A tyrosine on a β-strand, offering both a flat aromatic face and a hydroxyl group, marks the site considered here on an RNase H family protein from Eubacterium callanderi. Around it lie a neighbouring strand, several loops and the end of a helix.

The target sequence is: MFQIGKKEKSLNEIIEAEEQRVLSFNNYCATAFVDGSYLPELPGYYGLGAVLLTHKGSYCYSALKYIQTVTRYGSMIAEFLAVNALLQECVRQNIKVLSVFYDCEGIRHYLIERNKTSDQCMSKLVEEFVELTDKISVHFFKIAGHSGHFGNVRADKCAKEAFAVPASGWKSIGDHEAQKCLSTLPKNLKKLSSIQVFI

The starting design, a helical minibinder of 79 residues, is: MTAEEIFEKIKKIAENPTDDTKKDLKKIKKLIKEYAKDSSKEEIQELKEKLNNLIFATTDRKARRLLLKADAYLVKFLQ

Co-folded model of the target and the binder:
């Protein structure tokens, strides 16, 4: 099916227009990886990491967050913070459907399955997550933490670097790195667990 | 000593690192211990807020790591 607006287009131009139509159809879809980092010797500090791959560009996120609270779930809080920061950016970019690759069981237990927690910090983060999913549909895909998927490795690096370098916010990554994130995804995505959250 | 006065002393040490980071950290810990000895939890919390703000603003890797370790020590006096 070709979009014929001008009669002088070459076959290559027609094929390229069809590819651009498909890419434009994906403009509201993105792929991301998240990770959190927590050091028990630094209570209240959370390293946030993410990789976001979109049609317009690809980005990494590294940020240090401080929340004065007492908790046993530091690494899980760091990951939930990273998820919410990712969703906030996706909403800002007008992304409607997001595929998120993760390795933390807490995401499945508390964000996907909605099991309750008595931890006040986690409860607030879950509430924020739920509010954000009113604006964006999120599909979670669990990956093994030691699987070597480049996007997961990059997100982990970003989370850990937040403690060493004040690199806050989203920064562009090169096309080679973005392509590597995609090419190392599991070949059989249909067998990964995913739960679609519709708004 | 006020929270502002001790904060400025800690800041100077972090911004002027020596070759011996363990010694630099010991100086900061001594300042925190002496300050906390005669301070309320509210005064210690005031210093902590100033230290947190500095940590987020610090661009130097060595200074940032030193300040994070100082903050972890300060938290012990809030427990």
């Amino acid at each position: 099916m070709f979009q014929i607006g001008k009669k002088e287009k070459s076959l290559n131009e027609i094929i390229e227009a069809e590819e651009q139509r498909v890419l434009s159809f994906n403009n509201y879809c993105a792929t991301a990886f998240v990770d959190g980092s927590y050091l028990p010797e630094l209570p209240g500090y959370y390293g946030l990491g993410a990789v976001l791959l979109t049609h317009k560009g690809s980005y990494c996120y590294s940020a240090l967050k401080y929340i004065q609270t007492v908790t046993r779930y530091g690494s899980m809080i760091a990951e939930f913070l990273a998820v919410n920061a990712l969703l906030q950016e996706c909403v800002r970019q007008n992304i409607k459907v997001l595929s998120v690759f993760y390795d933390c069981e807490g995401i499945r237990h508390y964000l996907i399955e909605r099991n309750k927690t008595s931890d006040q910090c986690m409860s607030k983060l879950v509430e924020e997550f739920v509010e954000l999913t009113d604006k964006i549909s999120v599909h979670f895909f669990k990956i093994a933490g030691h699987s070597g998927h480049f996007g997961n490795v990059r997100a982990d690096k970003c989370a850990k670097e937040a403690f060493a370098v004040p690199a806050s916010g989203w920064k562009s990554i090169g096309d080679h790195e973005a392509q590597k994130c995609l090419s190392t995804l599991p070949k059989n995505l249909k067998k990964l667990s995913s739960i679609q959250v519709f708004i | 000593m006020t929270a502002e006065e001790i904060f400025e002393k800690i800041k100077k040490i972090a911004e002027n690192p020596t070759d011996d980071t363990k010694k630099d950290l010991k100086k900061i810990k001594k300042l925190i211990k002496e300050y906390a000895k005669d301070s309320s939890k509210e005064e210690i919390q005031e210093l902590k807020e100033k230290l947190n703000n500095l940590i987020f603003a610090t661009t130097d890797r060595k200074a940032r790591r030193l300040l994070l370790k100082a903050d972890a020590y300060l938290v012990k006096f809030l427990q």

Nothing here is measured: every structure and every effect on binding comes from computational prediction. Each trial mutates the template, meaning the best design so far. Mutated positions always belong to the binder.

The first trial makes T59->Y in a binder loop. The starting design cannot be placed reliably on the target, so the threonine has no known partners. The predicted call on T59->Y: worse. The variant has no dependable placement either, which leaves no contacts to explain the result. T59 stays.

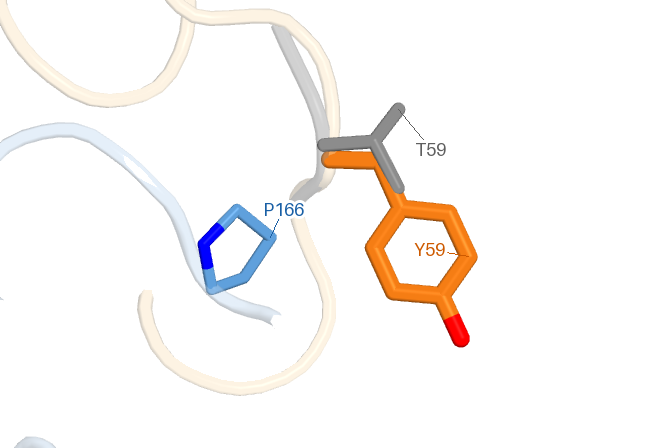
T59->Y near target P166, with the old side chain in gray, the new one in orange and target residues in blue. The close-ups each come from a single predicted structure, whose polar contacts are dashed; the text goes by what most predictions agree on, which may be fewer bonds.

The next trial combines Q45->D in binder helix 3 with V75->L in helix 4, again without known contacts for the old residues. The pair likely favors complex formation, and the model now settles on a binding mode. L75 rests against target P43 and Q68, while the binder's D45 only grazes that glutamine. Leucine's longer reach may let it cover the nonpolar proline ring, but neither mutation is tested alone. Both enter the template.

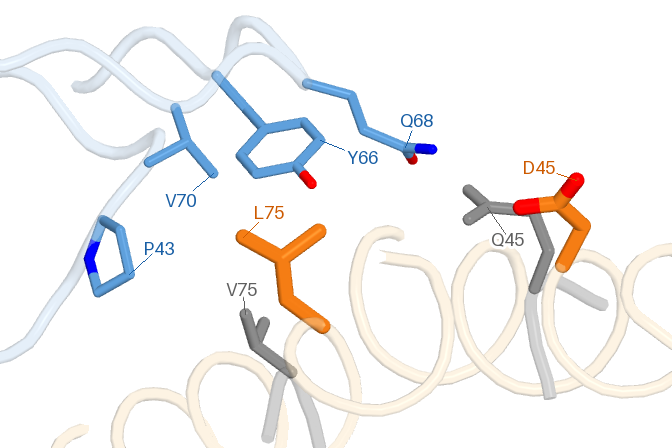
V75->L and Q45->D, with target P43, Y66, Q68 and V70.

N52->T changes a helix 3 asparagine that hydrogen-bonds to target Y45 and lies against target Y66. In terms of predicted binding, it makes the binder far inferior to the template. The complex loses its defined arrangement. Threonine is polar too, but it branches close to the backbone and probably cannot put its hydroxyl where the amide reaches. N52 is kept.

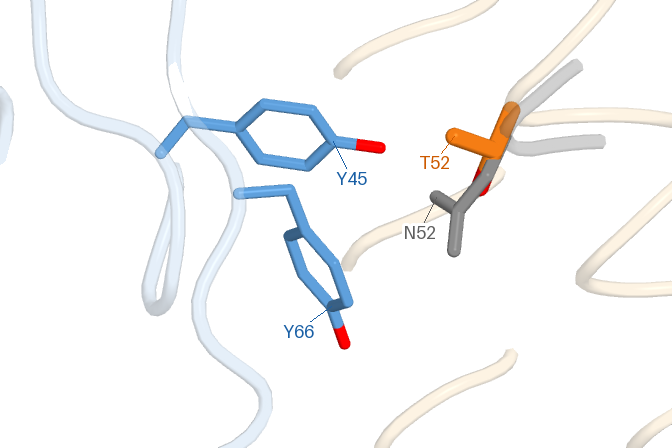
N52->T, with target Y45 and Y66.

One turn along, I55->E replaces an isoleucine that leans on target Y45. When it is introduced, the modelled complex is much weaker, and the binder has no reliable position. A carboxylate pressed against an aromatic ring would give up water with little in return, which suggests that this spot needs a nonpolar side chain. The mutation is dropped.

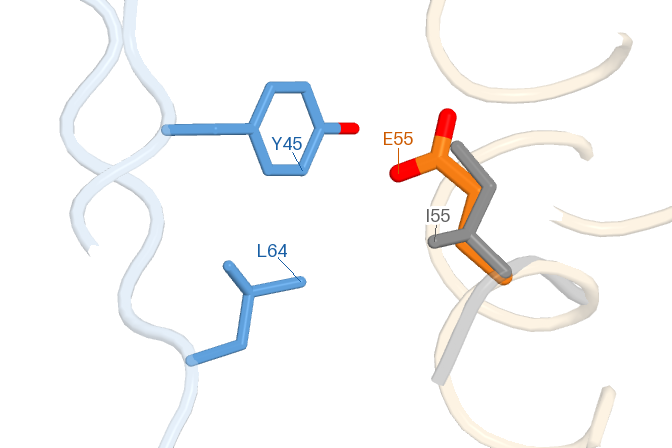
I55->E, with the variant laid onto the template's pose beside target Y45 and L64.

K48->A shortens a helix 3 lysine that hydrogen-bonds to target Y66 and runs alongside both Y66 and Q68. The computed call: far worse. No trustworthy binding mode remains. Lysine supplies a long hydrocarbon stem for packing and an amino tip for hydrogen bonding, and alanine presumably fails because it offers neither. The template retains K48.

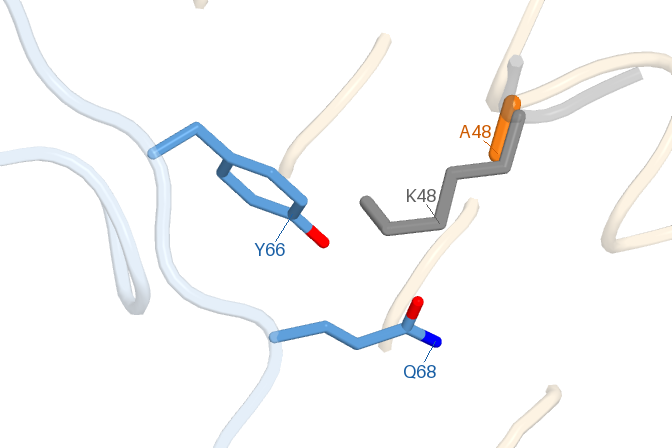
K48->A, with target Y66 and Q68.

In helix 4, R65->W replaces an arginine that has no consistent partner on the target. The mutation likely favors complex formation. The tryptophan settles against target L39 and L42, while binder F56 gains contact with target Y45 and binder R61 with target V165. A broad indole ring plausibly covers these leucines better than a mobile, charged chain can. W65 is carried forward.

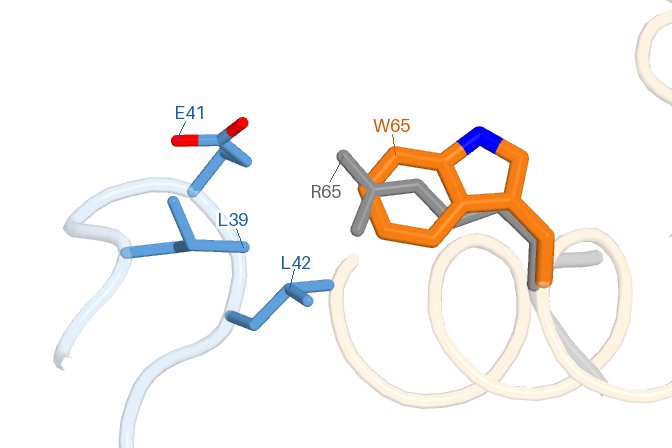
R65->W, with target L39, E41 and L42.

The following trial pairs K48->Y with D71->K. The lysine hydrogen-bonds to target Y66 and touches target Q68, and the helix 4 aspartate both contacts and hydrogen-bonds to target Y45. For binding the target, the pair presumably makes the binder far inferior to the template. The model can no longer dock it with confidence. One mutation swaps a flexible amine for a rigid ring, and the other replaces a short hydrogen-bond acceptor with a long donor of opposite charge. Either could be responsible, and both are discarded.

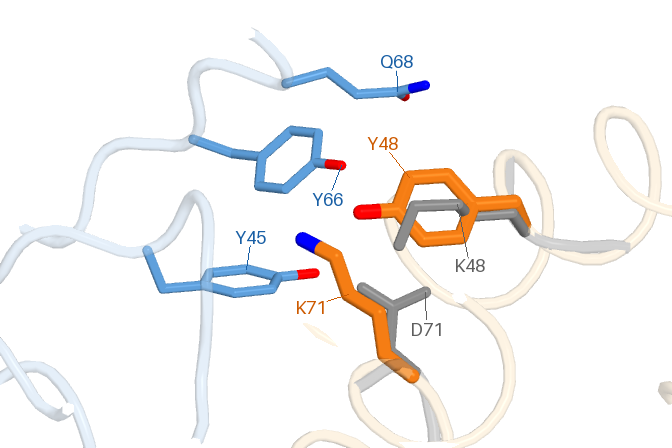
K48->Y and D71->K, with the variant laid onto the template's pose beside target Y45, Y66 and Q68.

L68->M alters a helix 4 leucine nestled among target L42, Y45 and F163. With it in place, the complex is predicted to be tighter. Methionine keeps those neighbours and also reaches target L64, although the recently gained contacts of binder F56 and R61 fade. Binder K69 now meets target L42. An unbranched, flexible side chain probably adapts better to this hydrophobic patch. M68 joins the template.

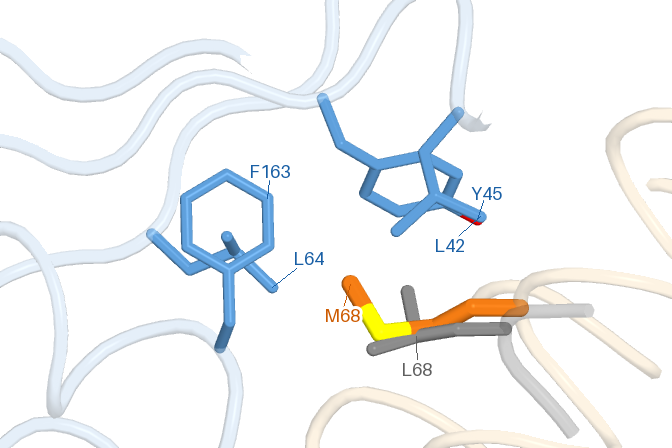
L68->M, with target L42, Y45, L64 and F163.

R61->W changes a helix 4 arginine that, in this template, forms a salt bridge with target E161. The predicted call: worse. The tryptophan merely brushes target A164, and binder K48 loses its packing against target Y66. The bulky ring seems to give up an ion pair without finding a surface to cover. R61 remains.

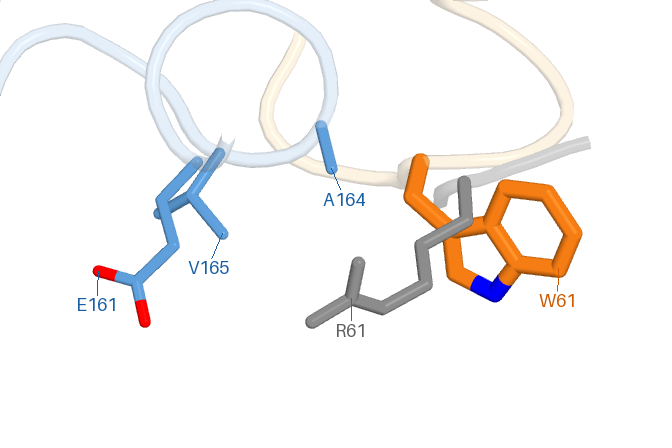
R61->W, with target E161, A164 and V165.

I55->V trims one carbon from the isoleucine that lies against target Y45. This likely favors complex formation. Valine still touches the tyrosine, and binder F56 regains its contact there. Elsewhere, binder K48 no longer packs against target Y66, binder R64 leaves target A164, and the salt bridge from binder R61 to target E161 disappears, so the contacts alone do not explain the gain. Unlike glutamate, valine keeps the position nonpolar, and its smaller size may let the helix sit differently. V55 is adopted.

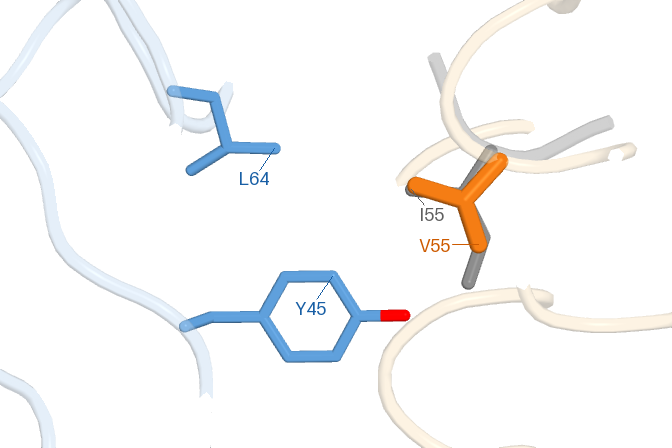
I55->V, with target Y45 and L64.

Next come R64->Y and K69->N, both in helix 4. The arginine hydrogen-bonds to the backbone of target A162 and F163 and touches P166, while the lysine lies against target L42. In terms of binding, the pair presumably makes the binder superior to the template. The binder's Y64 spreads across target L64, F163, A164, V165 and P166 and keeps a hydrogen bond to the A162 backbone. N69 still touches target L42. Binder M68 picks up its contact with target L64 again, and binder T59 eases away from target P166. The ring's wider nonpolar coverage is an appealing explanation, but the two mutations are not separated. Both go into the template.

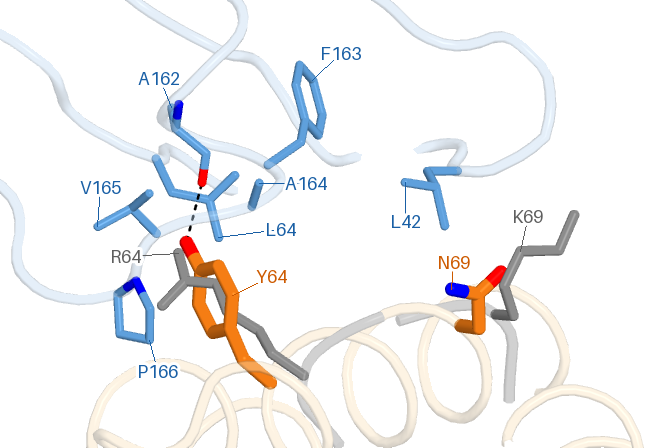
R64->Y and K69->N, with target L42, L64, A162, F163, A164, V165 and P166.

Another trial couples N52->R with Y64->M. The asparagine hydrogen-bonds to target Y45 and touches Y66, and the binder's tyrosine covers the patch just described. When both are introduced, the modelled complex is weaker. R52 still touches target Y66 but makes no hydrogen bond to Y45. M64 keeps most of the patch, losing target V165 and the bond to A162. Binder R61 gains contact with target A164, but binder K48 loses its hold on target Y66 and Q68, and binder M68 leaves target L64. The cost could come from losing the amide, the ring or both. Neither mutation is kept.

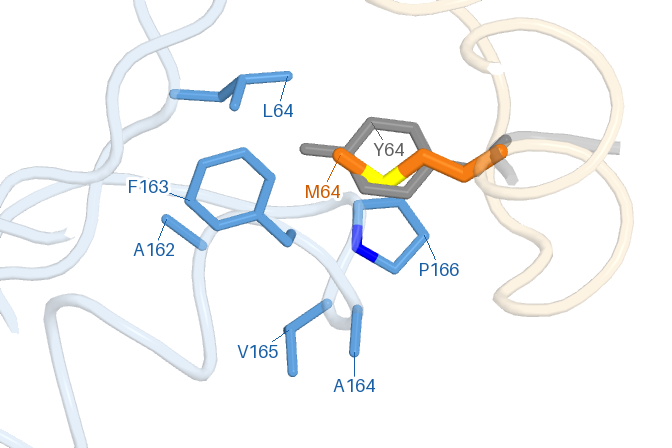
Y64->M, with target L64, A162, F163, A164, V165 and P166.

D71->S changes, on its own, the aspartate that rests against target Y45 and hydrogen-bonds to it. The computed call: far worse. The binder's placement becomes uncertain. Serine can form hydrogen bonds, but it is shorter and uncharged, so the tyrosine's hydroxyl probably needs the reach or accepting strength of a carboxylate. That would also fit the earlier result with lysine here. D71 stays.

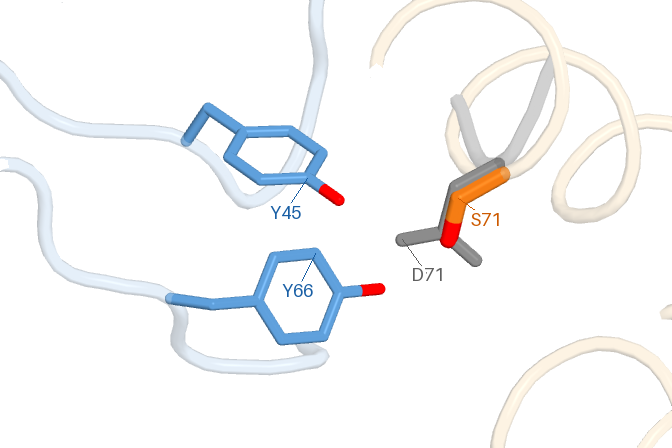
D71->S, with the variant laid onto the template's pose beside target Y45 and Y66.

R61->I replaces an arginine that by now only skims target A164, V165 and P166. It likely leaves complex formation about unchanged. Isoleucine makes similarly faint contact with target A164 and P166. With the salt bridge already gone from the template, there is apparently little to lose at this position. The template keeps R61.

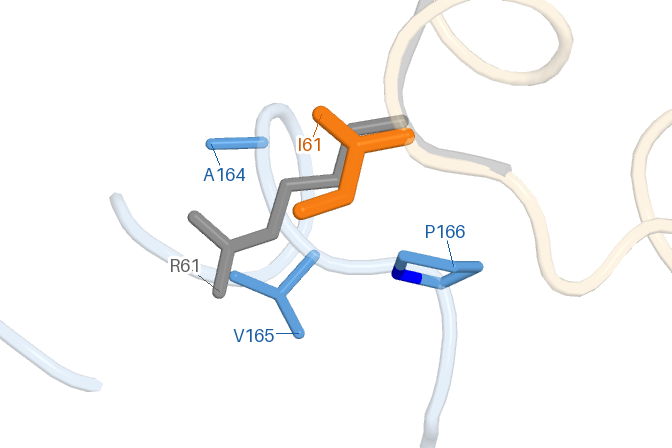
R61->I, with target A164, V165 and P166.

T59->V and Y64->F each remove a hydroxyl. The loop threonine just grazes target P166, while the binder's tyrosine covers target L64 and F163 through P166 and hydrogen-bonds to the A162 backbone. For predicted binding, the pair leaves the binder roughly on par with the template. V59 is equally peripheral, and F64 covers the same residues without the hydrogen bond. Unless the two mutations offset each other, the ring matters more than its hydroxyl. The template is unchanged.

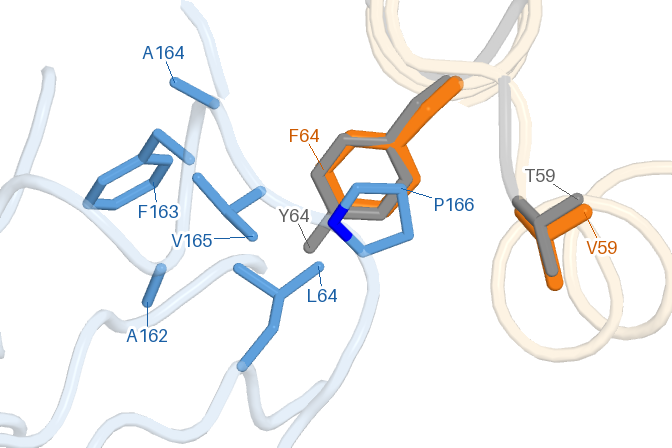
Y64->F and T59->V, with target L64, A162, F163, A164, V165 and P166.

A72->Y and L78->E are made together in helix 4. The alanine sits against target L42 and P43, and the leucine has only marginal contact with target Q68. When they are introduced, the complex is expected to be much weaker. No well-defined binding mode survives. A tyrosine may simply not fit where a methyl group meets the target's loop, though the new charge at binder position 78 could also contribute. Both mutations are rejected.

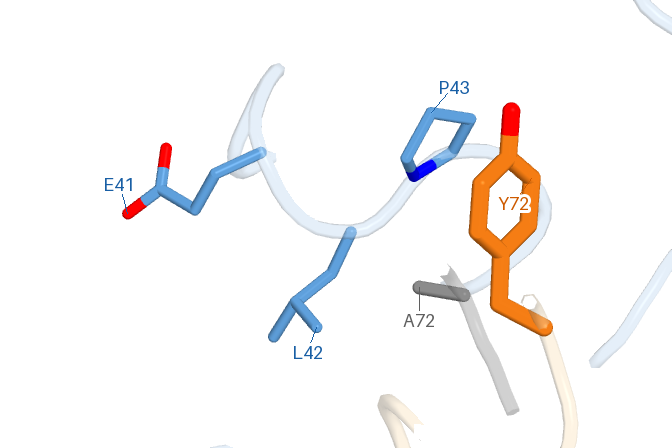
A72->Y, with target E41, L42 and P43.

The best design overall is the template completed by R64->Y and K69->N, which also carries Q45->D, I55->V, R65->W, L68->M and V75->L. Its predicted binding is far better than that of the starting design, and its interface is modelled with confidence.

Its sequence is: MTAEEIFEKIKKIAENPTDDTKKDLKKIKKLIKEYAKDSSKEEIDELKEKLNNLVFATTDRKAYWLLMNADAYLLKFLQ

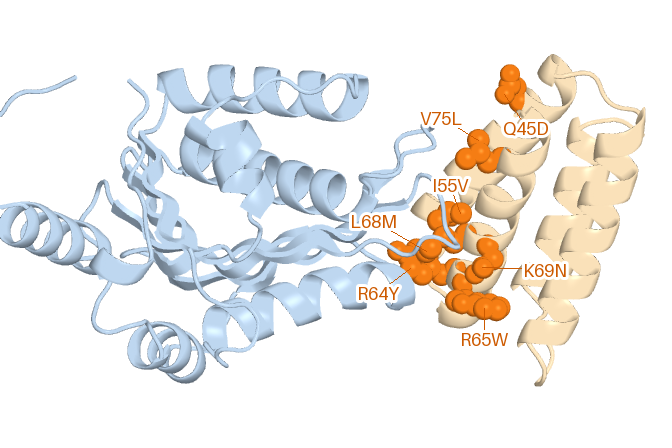
The whole final complex, with the target in pale blue, the binder in pale orange and the side chains that differ from the start as orange spheres.

For this target, the predictions favor a binder that meets the two strand tyrosines with well-matched polar side chains. Binder N52 and D71 hydrogen-bond to target Y45, and binder K48 does so to target Y66. Shortening or branching these side chains is very costly in the model.

Around them, the predictions favor nonpolar coverage. Binder F56 lies across target Y45, L64, K65 and Y66, and flexible M68 fits among target L42, Y45, L64 and F163. An aromatic ring at binder position 64 suits the surface ending at target P166. Along the loop bearing target L42 and P43 sit binder N69, the small A72 and L75, which also reaches target Q68 and V70. A small hydrophobic residue at binder position 55 and tryptophan at 65 are favored too, although neither is among the main contacts of the final model.

Binder positions 59 and 61 appear peripheral and tolerate modest aliphatic residues, but large aromatics fare worse when tried there. Beyond those, the predictions argue against a negative charge at binder position 55, probably against bulk at 72, and against disturbing the hydrogen bonds to target Y45 and Y66.